Client: What surface does this nanobody cover on arsenate reductase from Kordiimonas sediminis?

The target sequence is: MDAEGTAYNYHDFRKDGLDLALVERMLAGVGADTLVNKRGTTWRKLTDEQKAAVETDQVASLLVANDALIKRPVWEKDGVFRTGFAAKDMDALQTWLKS

The starting nanobody is: QVQLQESGGGLVQAGGSLRLSCAASGRTLGIFLMGWYRQAPGKERELVATIAVGDITRYADSVRGRFTIARDNAKNTVYLQMNSLNPEDTAVYYCNAERVDEDTHDVLDYWGQGTQVTVSS

Structure prediction before any mutation:
């Protein structure tokens, strides 16, 4: 099977949409600490109440409403998610995707 | 900053083919997605095709089977092979790249200036 037949997916929220079920799968897969981008401008603009919601059961709803908080790109392969890789890690990502 | 240079547009008869090219330059480390969008007069810009790391491709339904996106070995140039063109494909075609910022983990969008494709009947 060629590289086009590998069983992985790039989650493109702008094309594929983003719903609560997908966010809950991502949260279960990598955890909120990994999934939530706290380094960007969207995080800095949140209220204190919204930031606190990340540590509660409302985190999925927060991410659905504010998809820029999700560390992108998001990849899924064989039920495993990876998110928010550094640009220098591109070769490692490609190796994992093709493995 | 990333700069995108499109080429390959022009006038072609219906049923014909064109190949668009887009070369990325500048700060290109971290580009994980490149692609093509198009905008016809009076319409919103729409997705045509994308190619991501790992050679994952996506196509709009209206072009599936007729257009092919590919990336060459230079890794920062993408092509759109457009076959079986019809007048509905007439539009300005824009190259797009998405890059992850190493420091903020934000995704940044970069756009070319566009290249005109005109398909006559």
């Amino acid at each position: 099977m060629d590289a086009e037949g590998t069983a992985y997916n790039y989650h493109d929220f702008r094309k594929d949409g983003l719903d609560l079920a997908l966010v809950e799968r991502m949260l279960a897969g990598v955890g909120a600490d990994t999934l939530v981008n706290k380094r960007g401008t969207t995080w800095r603009k949140l209220t204190d109440e919204q930031k606190a919601a990340v540590e509660t059961d409302q985190v999925a709803s927060l991410l659905v409403a504010n998809d820029a908080l999700i560390k992108r790109p998001v990849w899924e392969k064989d039920g495993v998610f990876r998110t928010g890789f550094a640009a220098k890690d591109m070769d490692a990502l490609q190796t994992w995707l093709k493995s | 900053q990333v700069q995108l240079q499109e080429s390959g547009g022009g006038l072609v008869q219906a049923g014909g083919s064109l190949r668009l090219s887009c070369a990325a330059s500048g700060r290109t480390l971290g580009i994980f997605l490149m692609g093509w969008y198009r905008q016809a007069p009076g319409k919103e810009r729409e997705l045509v095709a994308t190619i991501a790391v790992g050679d994952i491709t996506r196509y709009a339904d209206s072009v599936r089977g007729r257009f092919t996106i590919a990336r060459d070995n230079a890794k920062n140039t993408v092509y759109l092979q457009m076959n079986s063109l019809n007048p509905e494909d007439t539009a300005v075609y824009y190259c797009n790249a998405e890059r992850v910022d190493e420091d903020t983990h934000d995704v940044l969008d970069y756009w070319g200036q566009g290249t005109q494709v005109t398909v006559s009947s």

Consultant: It covers a patch of loops, helices and a strand. The target's Tyr8, Tyr10, Pro73 and Trp75 offer ring surfaces, with charged residues such as Arg14, Lys15, Asp16, Arg39 and Arg72 around them. None of these binders has been made or assayed, so every structure and binding effect is a prediction. Numbering runs sequentially along each chain, with no antibody scheme, and swaps are always in the binder.

Client: What does Asp106→Met do in CDR3?

Consultant: It ranks far lower than the starting design. Asp106 only grazes the target's Asn37, Gly40 and Thr41, yet with methionine no reliable pose emerges. Those faint contacts don't explain the drop, though a short, charged side chain may suit this polar spot better.

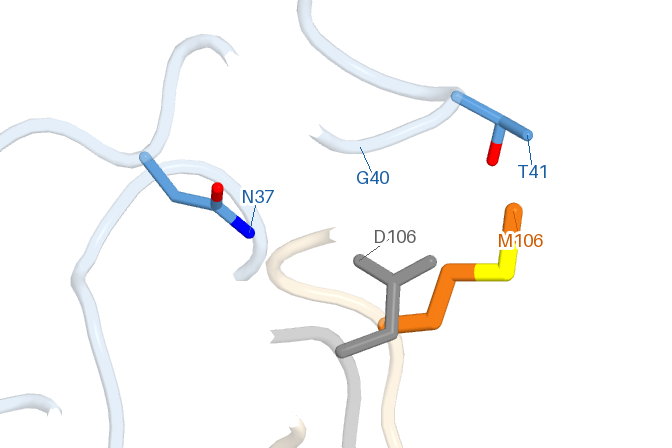
Asp106→Met is overlaid on the earlier pose near the target's Asn37, Gly40 and Thr41, with the old side chain gray, the new one orange and target residues blue. Only one of the repeated predictions is pictured each time, with dashes for its possible hydrogen bonds; a bond that most other predictions lack is treated as absent in the text.

Client: And Gly54→Val, in CDR2?

Consultant: Predicted binding is much weaker. The glycine backbone hydrogen-bonds to the target's Tyr8, while the valine variant has no dependable placement. A branched side chain may crowd the site or resist a backbone shape that glycine adopts easily.

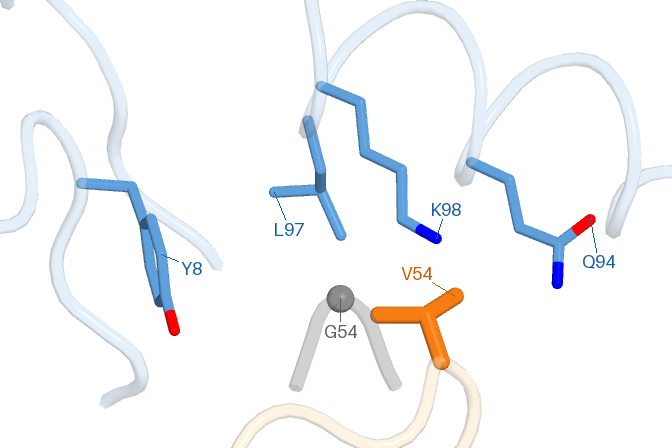
Gly54→Val is shown with the target's Tyr8, Gln94, Leu97 and Lys98.

Client: What about Gly54→Arg?

Consultant: That is a large predicted loss too. Again a well-defined pose with the backbone bond to the target's Tyr8 gives way to an uncertain one. Arginine is long, flexible and charged, unlike valine, so the shared problem may be having a side chain here at all.

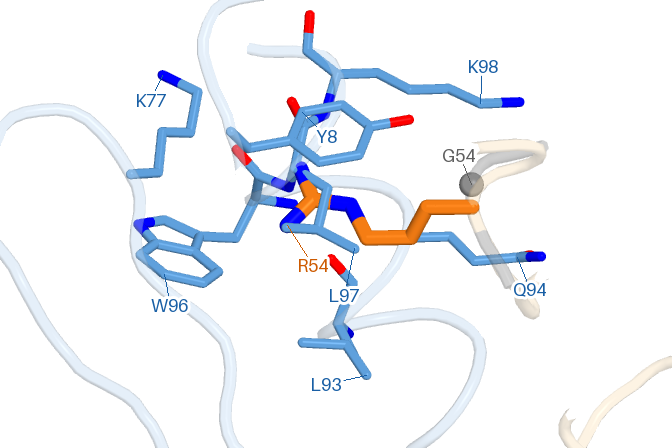
Gly54→Arg is overlaid on the earlier pose, with target residues including Tyr8, Gln94, Leu97 and Lys98.

Client: How does Asp109→Tyr fare in CDR3?

Consultant: It ranks higher and becomes the current lead. Aspartate forms a salt bridge with the target's Arg14, whereas tyrosine just brushes Arg14 and Arg72. The binder's Glu98 switches its salt bridge from Arg14 to the target's Lys15, which also gains a hydrogen bond from framework Tyr37. The binder's Gly54 and Arg58 lose hydrogen bonds to the target's Tyr8 and Tyr10. The benefit may come from this wider rearrangement, since the ring itself touches so little.

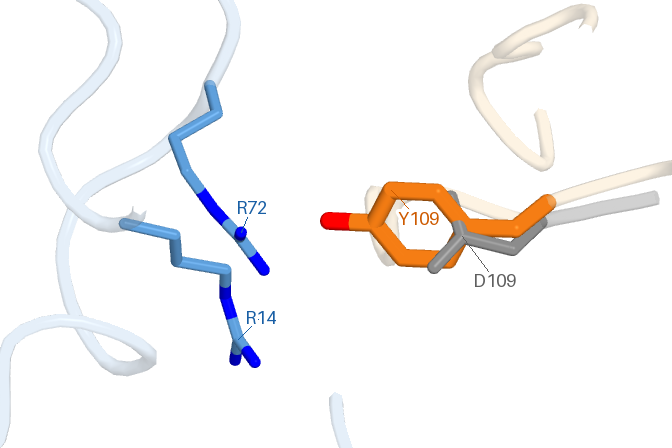
Asp109→Tyr is shown beside the target's Arg14 and Arg72.

Client: With Tyr109 in place, what does Gly54→Leu do?

Consultant: It ranks lower than the current lead. Glycine now lies lightly against the target's helical Gln94, Leu97 and Lys98, and leucine packs against them. But the binder's Val53 loses the target's Met90 and Leu93, and its Asp55 loses a salt bridge to Lys98. Added bulk seems to displace the neighbors, consistent with glycine beating every replacement tried here.

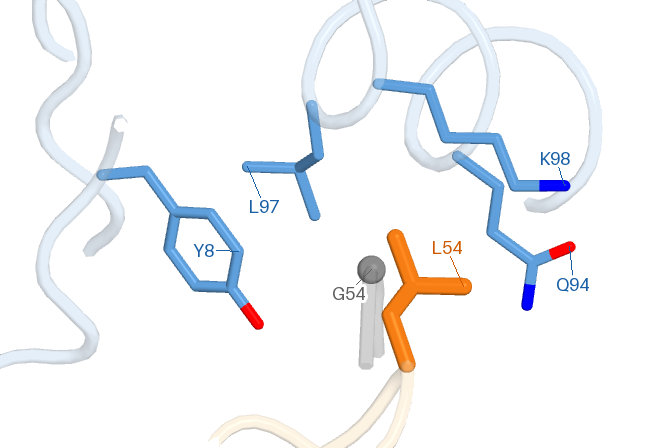
Gly54→Leu is shown with the target's Tyr8, Gln94, Leu97 and Lys98.

Client: What happens with Gly30→Val in CDR1?

Consultant: Predicted binding is weaker. Valine, like glycine, only skims the target's Phe85 and Ala87, while the binder's Leu29 comes away from Ala87 and its Glu98 loses the bridge to the target's Lys15. The extra carbon atoms add no real packing and may distort the loop.

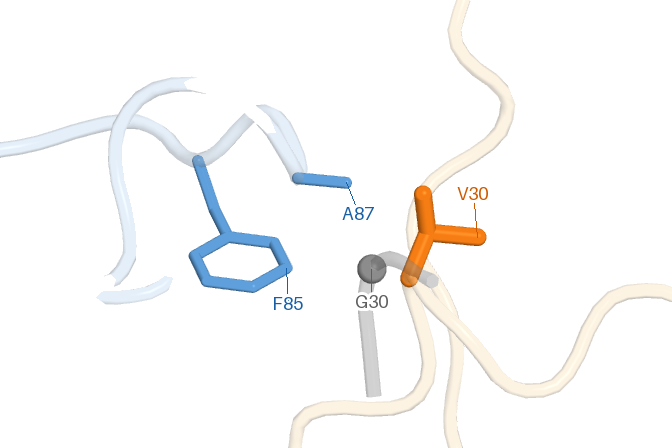
Gly30→Val is shown near the target's Phe85 and Ala87.

Client: And Val107→Pro in CDR3?

Consultant: The result is a predicted loss. Valine rests against the target's Arg72, which proline hardly reaches. Farther off, the binder's Ile56 and Arg58 lose packing on the target's Trp75 and Lys15. Proline restricts the backbone, which may keep the loop from settling against the arginine.

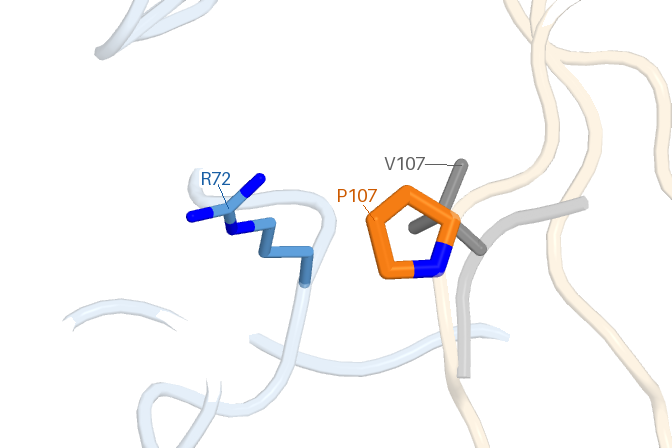
Val107→Pro is shown beside the target's Arg72.

Client: What about His105→Leu, in the same loop?

Consultant: The ranking is essentially unchanged, and the current lead stays. Histidine lies against the target's Asn37, Arg39 and Lys71 and hydrogen-bonds to Arg39. Leucine keeps only the packing on Arg39 and Lys71, while the backbone of the binder's Glu102 picks up a bond to Arg39. That may compensate, or covering those long side chains may be enough.

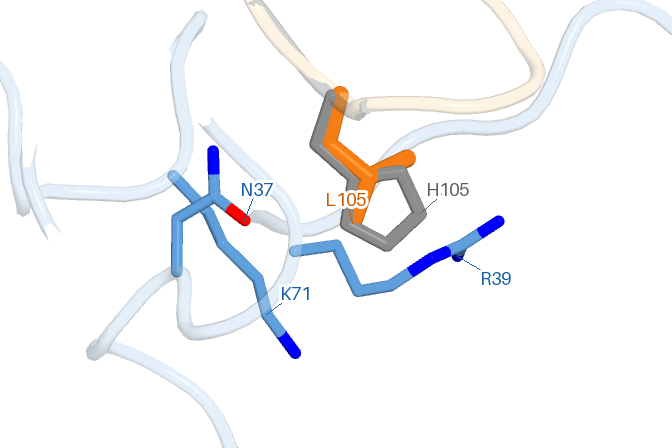
His105→Leu is shown with the target's Asn37, Arg39 and Lys71.

Client: How does Val53→Pro do in CDR2?

Consultant: This variant ranks lower. Valine sits in a hydrophobic patch formed by the target's Trp75, Phe85, Met90 and Leu93. Proline loses Phe85, and the distant bridge from the binder's Glu98 to the target's Lys15 also goes. Both side chains are nonpolar, so shape or backbone freedom probably makes the difference.

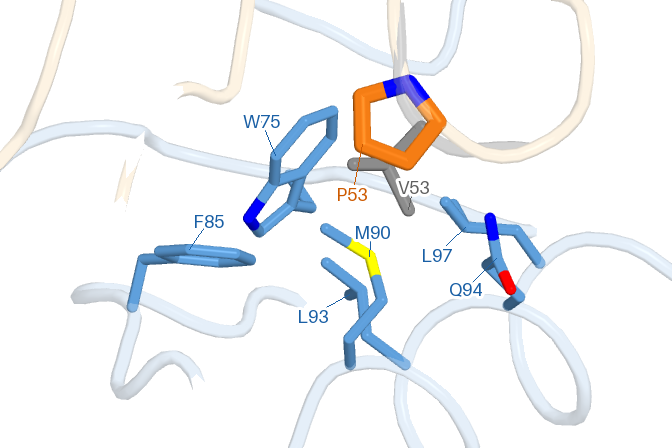
Val53→Pro is shown among target residues including Trp75, Phe85, Met90 and Leu93.

Client: And Ala52→Phe, next door?

Consultant: It gives weaker predicted binding. Alanine touches the target's Trp75, and phenylalanine reaches Tyr10 as well. However, the binder's Val53 loses Trp75, and its Asp55 and Tyr37 lose their bonds to the target's Lys98 and Lys15. The ring appears too large for an already snug fit.

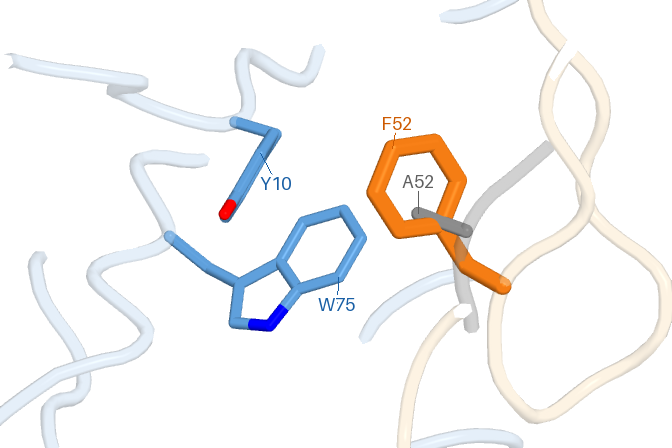
Ala52→Phe is shown with the target's Tyr10 and Trp75.

Client: What comes of Phe32→Met in CDR1?

Consultant: A predicted loss comes of it. Phenylalanine nestles against the target's Tyr10, Pro73 and Trp75. Methionine keeps these and adds Phe85 and Met90, though the binder's Ile56 and Arg58 lose some packing. A flat, rigid ring probably matches this ring-lined surface better than a flexible chain, even one that touches more residues.

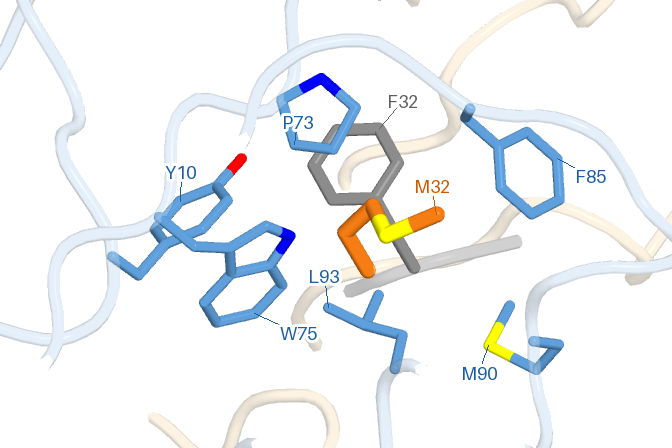
Phe32→Met is shown among target residues including Tyr10, Pro73, Trp75, Phe85 and Met90.

Client: What does Asp103→Thr do in CDR3?

Consultant: Predicted binding stays about level, so the swap isn't kept. Aspartate's backbone hydrogen-bonds to the target's Arg39, while threonine makes only glancing contact there. Neither that bond nor the negative charge seems to contribute much.

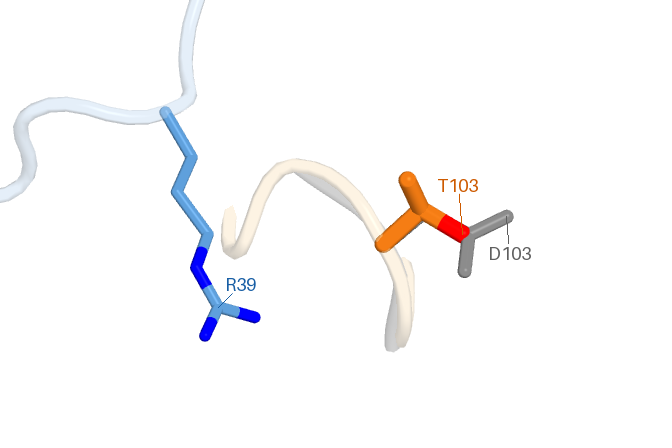
Asp103→Thr is shown beside the target's Arg39.

Client: And its neighbor, with Glu102→Leu?

Consultant: That ranks far lower. Glutamate only grazes the target's Arg39, whereas leucine packs on Ala86 and Ala87. Meanwhile the binder's Leu29 loses Ala87 and its Val53 loses the target's Met90. Leucine may compete with Leu29 for the same surface, and it removes a charge near an arginine, but the contacts don't fully explain so large a drop.

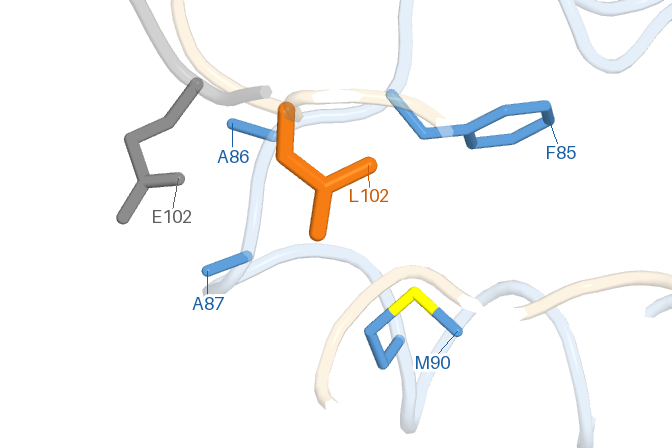
Glu102→Leu is shown with the target's Phe85, Ala86, Ala87 and Met90.

Client: How does Tyr109→Trp compare?

Consultant: Predicted binding is weaker than with tyrosine. Tryptophan packs on the target's Arg14, which tyrosine only brushes, and the binder's Arg58 regains its bond to the backbone of the target's Tyr10. These contacts don't account for the outcome, though the larger ring may fit less comfortably.

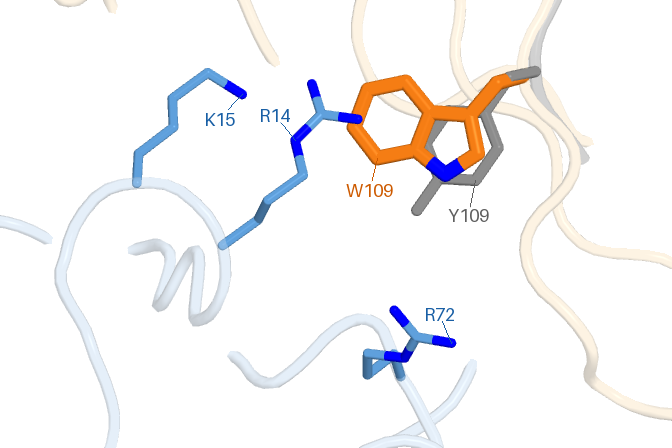
Tyr109→Trp is shown with the target's Arg14, Lys15 and Arg72.

Client: What about Thr104→Gln in CDR3?

Consultant: It brings a predicted gain and becomes the current lead, keeping Tyr109. Both residues hydrogen-bond to the target's Asn37 through their backbone. The binder's Glu102 gains a backbone bond to the target's Arg39 and packing on Ala86, and its Glu98 bonds to the target's Tyr10. Some CDR2 packing on Met90 and Trp75 is lost. Glutamine, unbranched near the backbone, may let CDR3 settle better, so the benefit looks indirect.

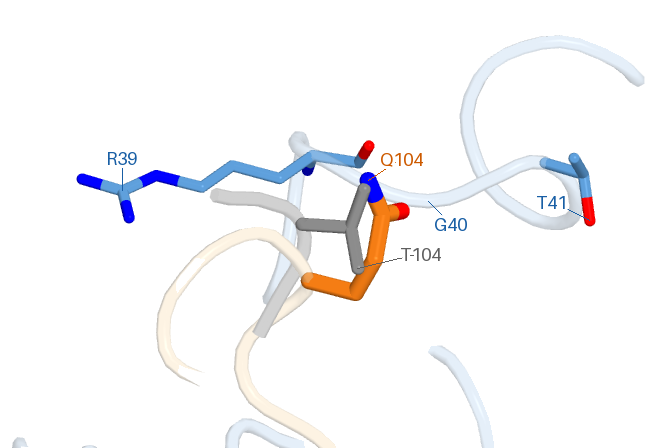
Thr104→Gln is shown near the target's Arg39, Gly40 and Thr41.

Client: With Gln104 in place, what does Tyr109→Ser do?

Consultant: The predicted loss is large. In the current lead, tyrosine packs on the target's Arg14, while serine holds no lasting contact. The binder's Leu29, Phe32 and Asp55 also lose packing on the target's Ala87, Trp75 and Lys98. A hydroxyl alone seems insufficient, and since aspartate and tryptophan also trail tyrosine, a medium-sized ring may fit best.

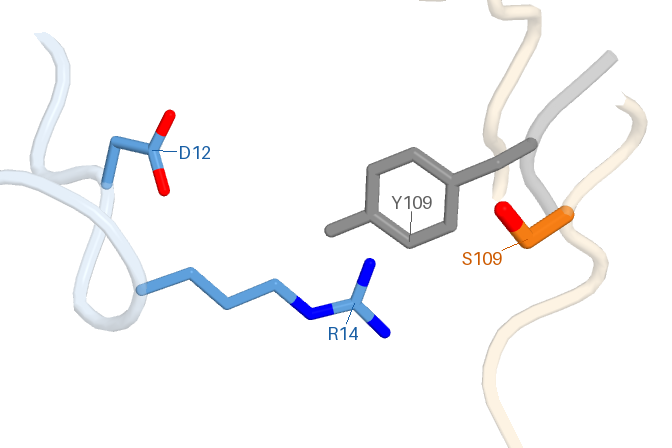
Tyr109→Ser is shown with the target's Asp12 and Arg14.

Client: And Asp55→Gly in CDR2?

Consultant: It ranks much lower. Aspartate packs against the target's Lys98 and forms a salt bridge with it, and the glycine variant has no trustworthy pose. Removing that charge pair, and placing a second flexible glycine beside Gly54, may unsettle the loop.

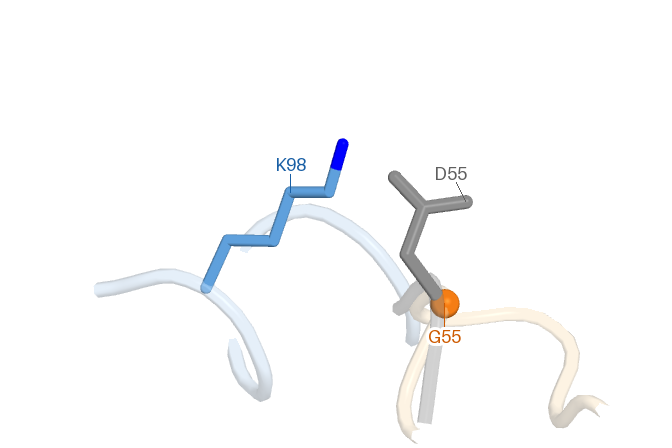
Asp55→Gly is overlaid on the earlier pose beside the target's Lys98.

Client: Which design comes out best overall?

Consultant: The one carrying Asp109→Tyr/Thr104→Gln. It ranks far higher than the start, although confidence in its modelled interface is only moderate.

Its sequence is: QVQLQESGGGLVQAGGSLRLSCAASGRTLGIFLMGWYRQAPGKERELVATIAVGDITRYADSVRGRFTIARDNAKNTVYLQMNSLNPEDTAVYYCNAERVDEDQHDVLYYWGQGTQVTVSS

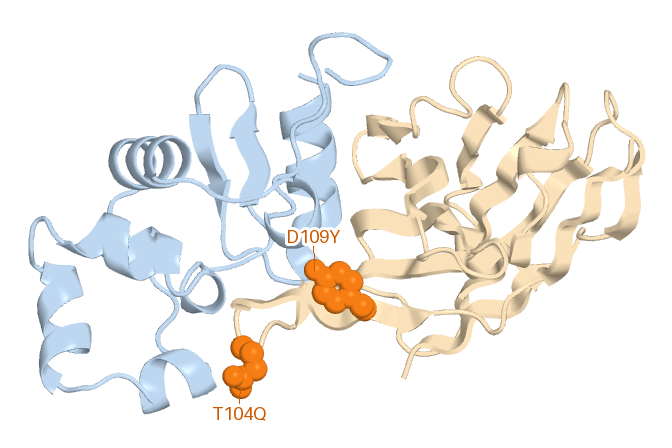
The whole final complex is shown with the target pale blue, the binder pale orange and the side chains that differ from the start as orange spheres.

Client: So what does this target want from a binder?

Consultant: The predictions favor a close nonpolar fit around the target's Tyr10, Pro73 and Trp75. On the binder, that means an aromatic ring at Phe32, a small side chain at Ala52 and a compact branched one at Val53, with glycine kept at 30 and 54.

Around that core, they favor acidic binder residues near the target's basic ones: Asp55 against Lys98, and Asp106, which pairs with Arg72 in the final model. Glu102 is worth keeping too. The target's Arg14 is the exception, where Tyr109 outranks a salt-bridging aspartate. The rest of CDR3 does best with Gln104 by the target's Asn37 and Val107 against Arg72, while positions 103 and 105 each tolerate the swap tried.

They disfavor added bulk at binder positions 30, 52 and 54, proline at 53 or 107, nonpolar replacements at 102 or 106, glycine at 55, and serine or tryptophan at 109. Extra contacts at a swapped residue often accompany a lower rank here, so judge each swap by what its neighbors lose as well.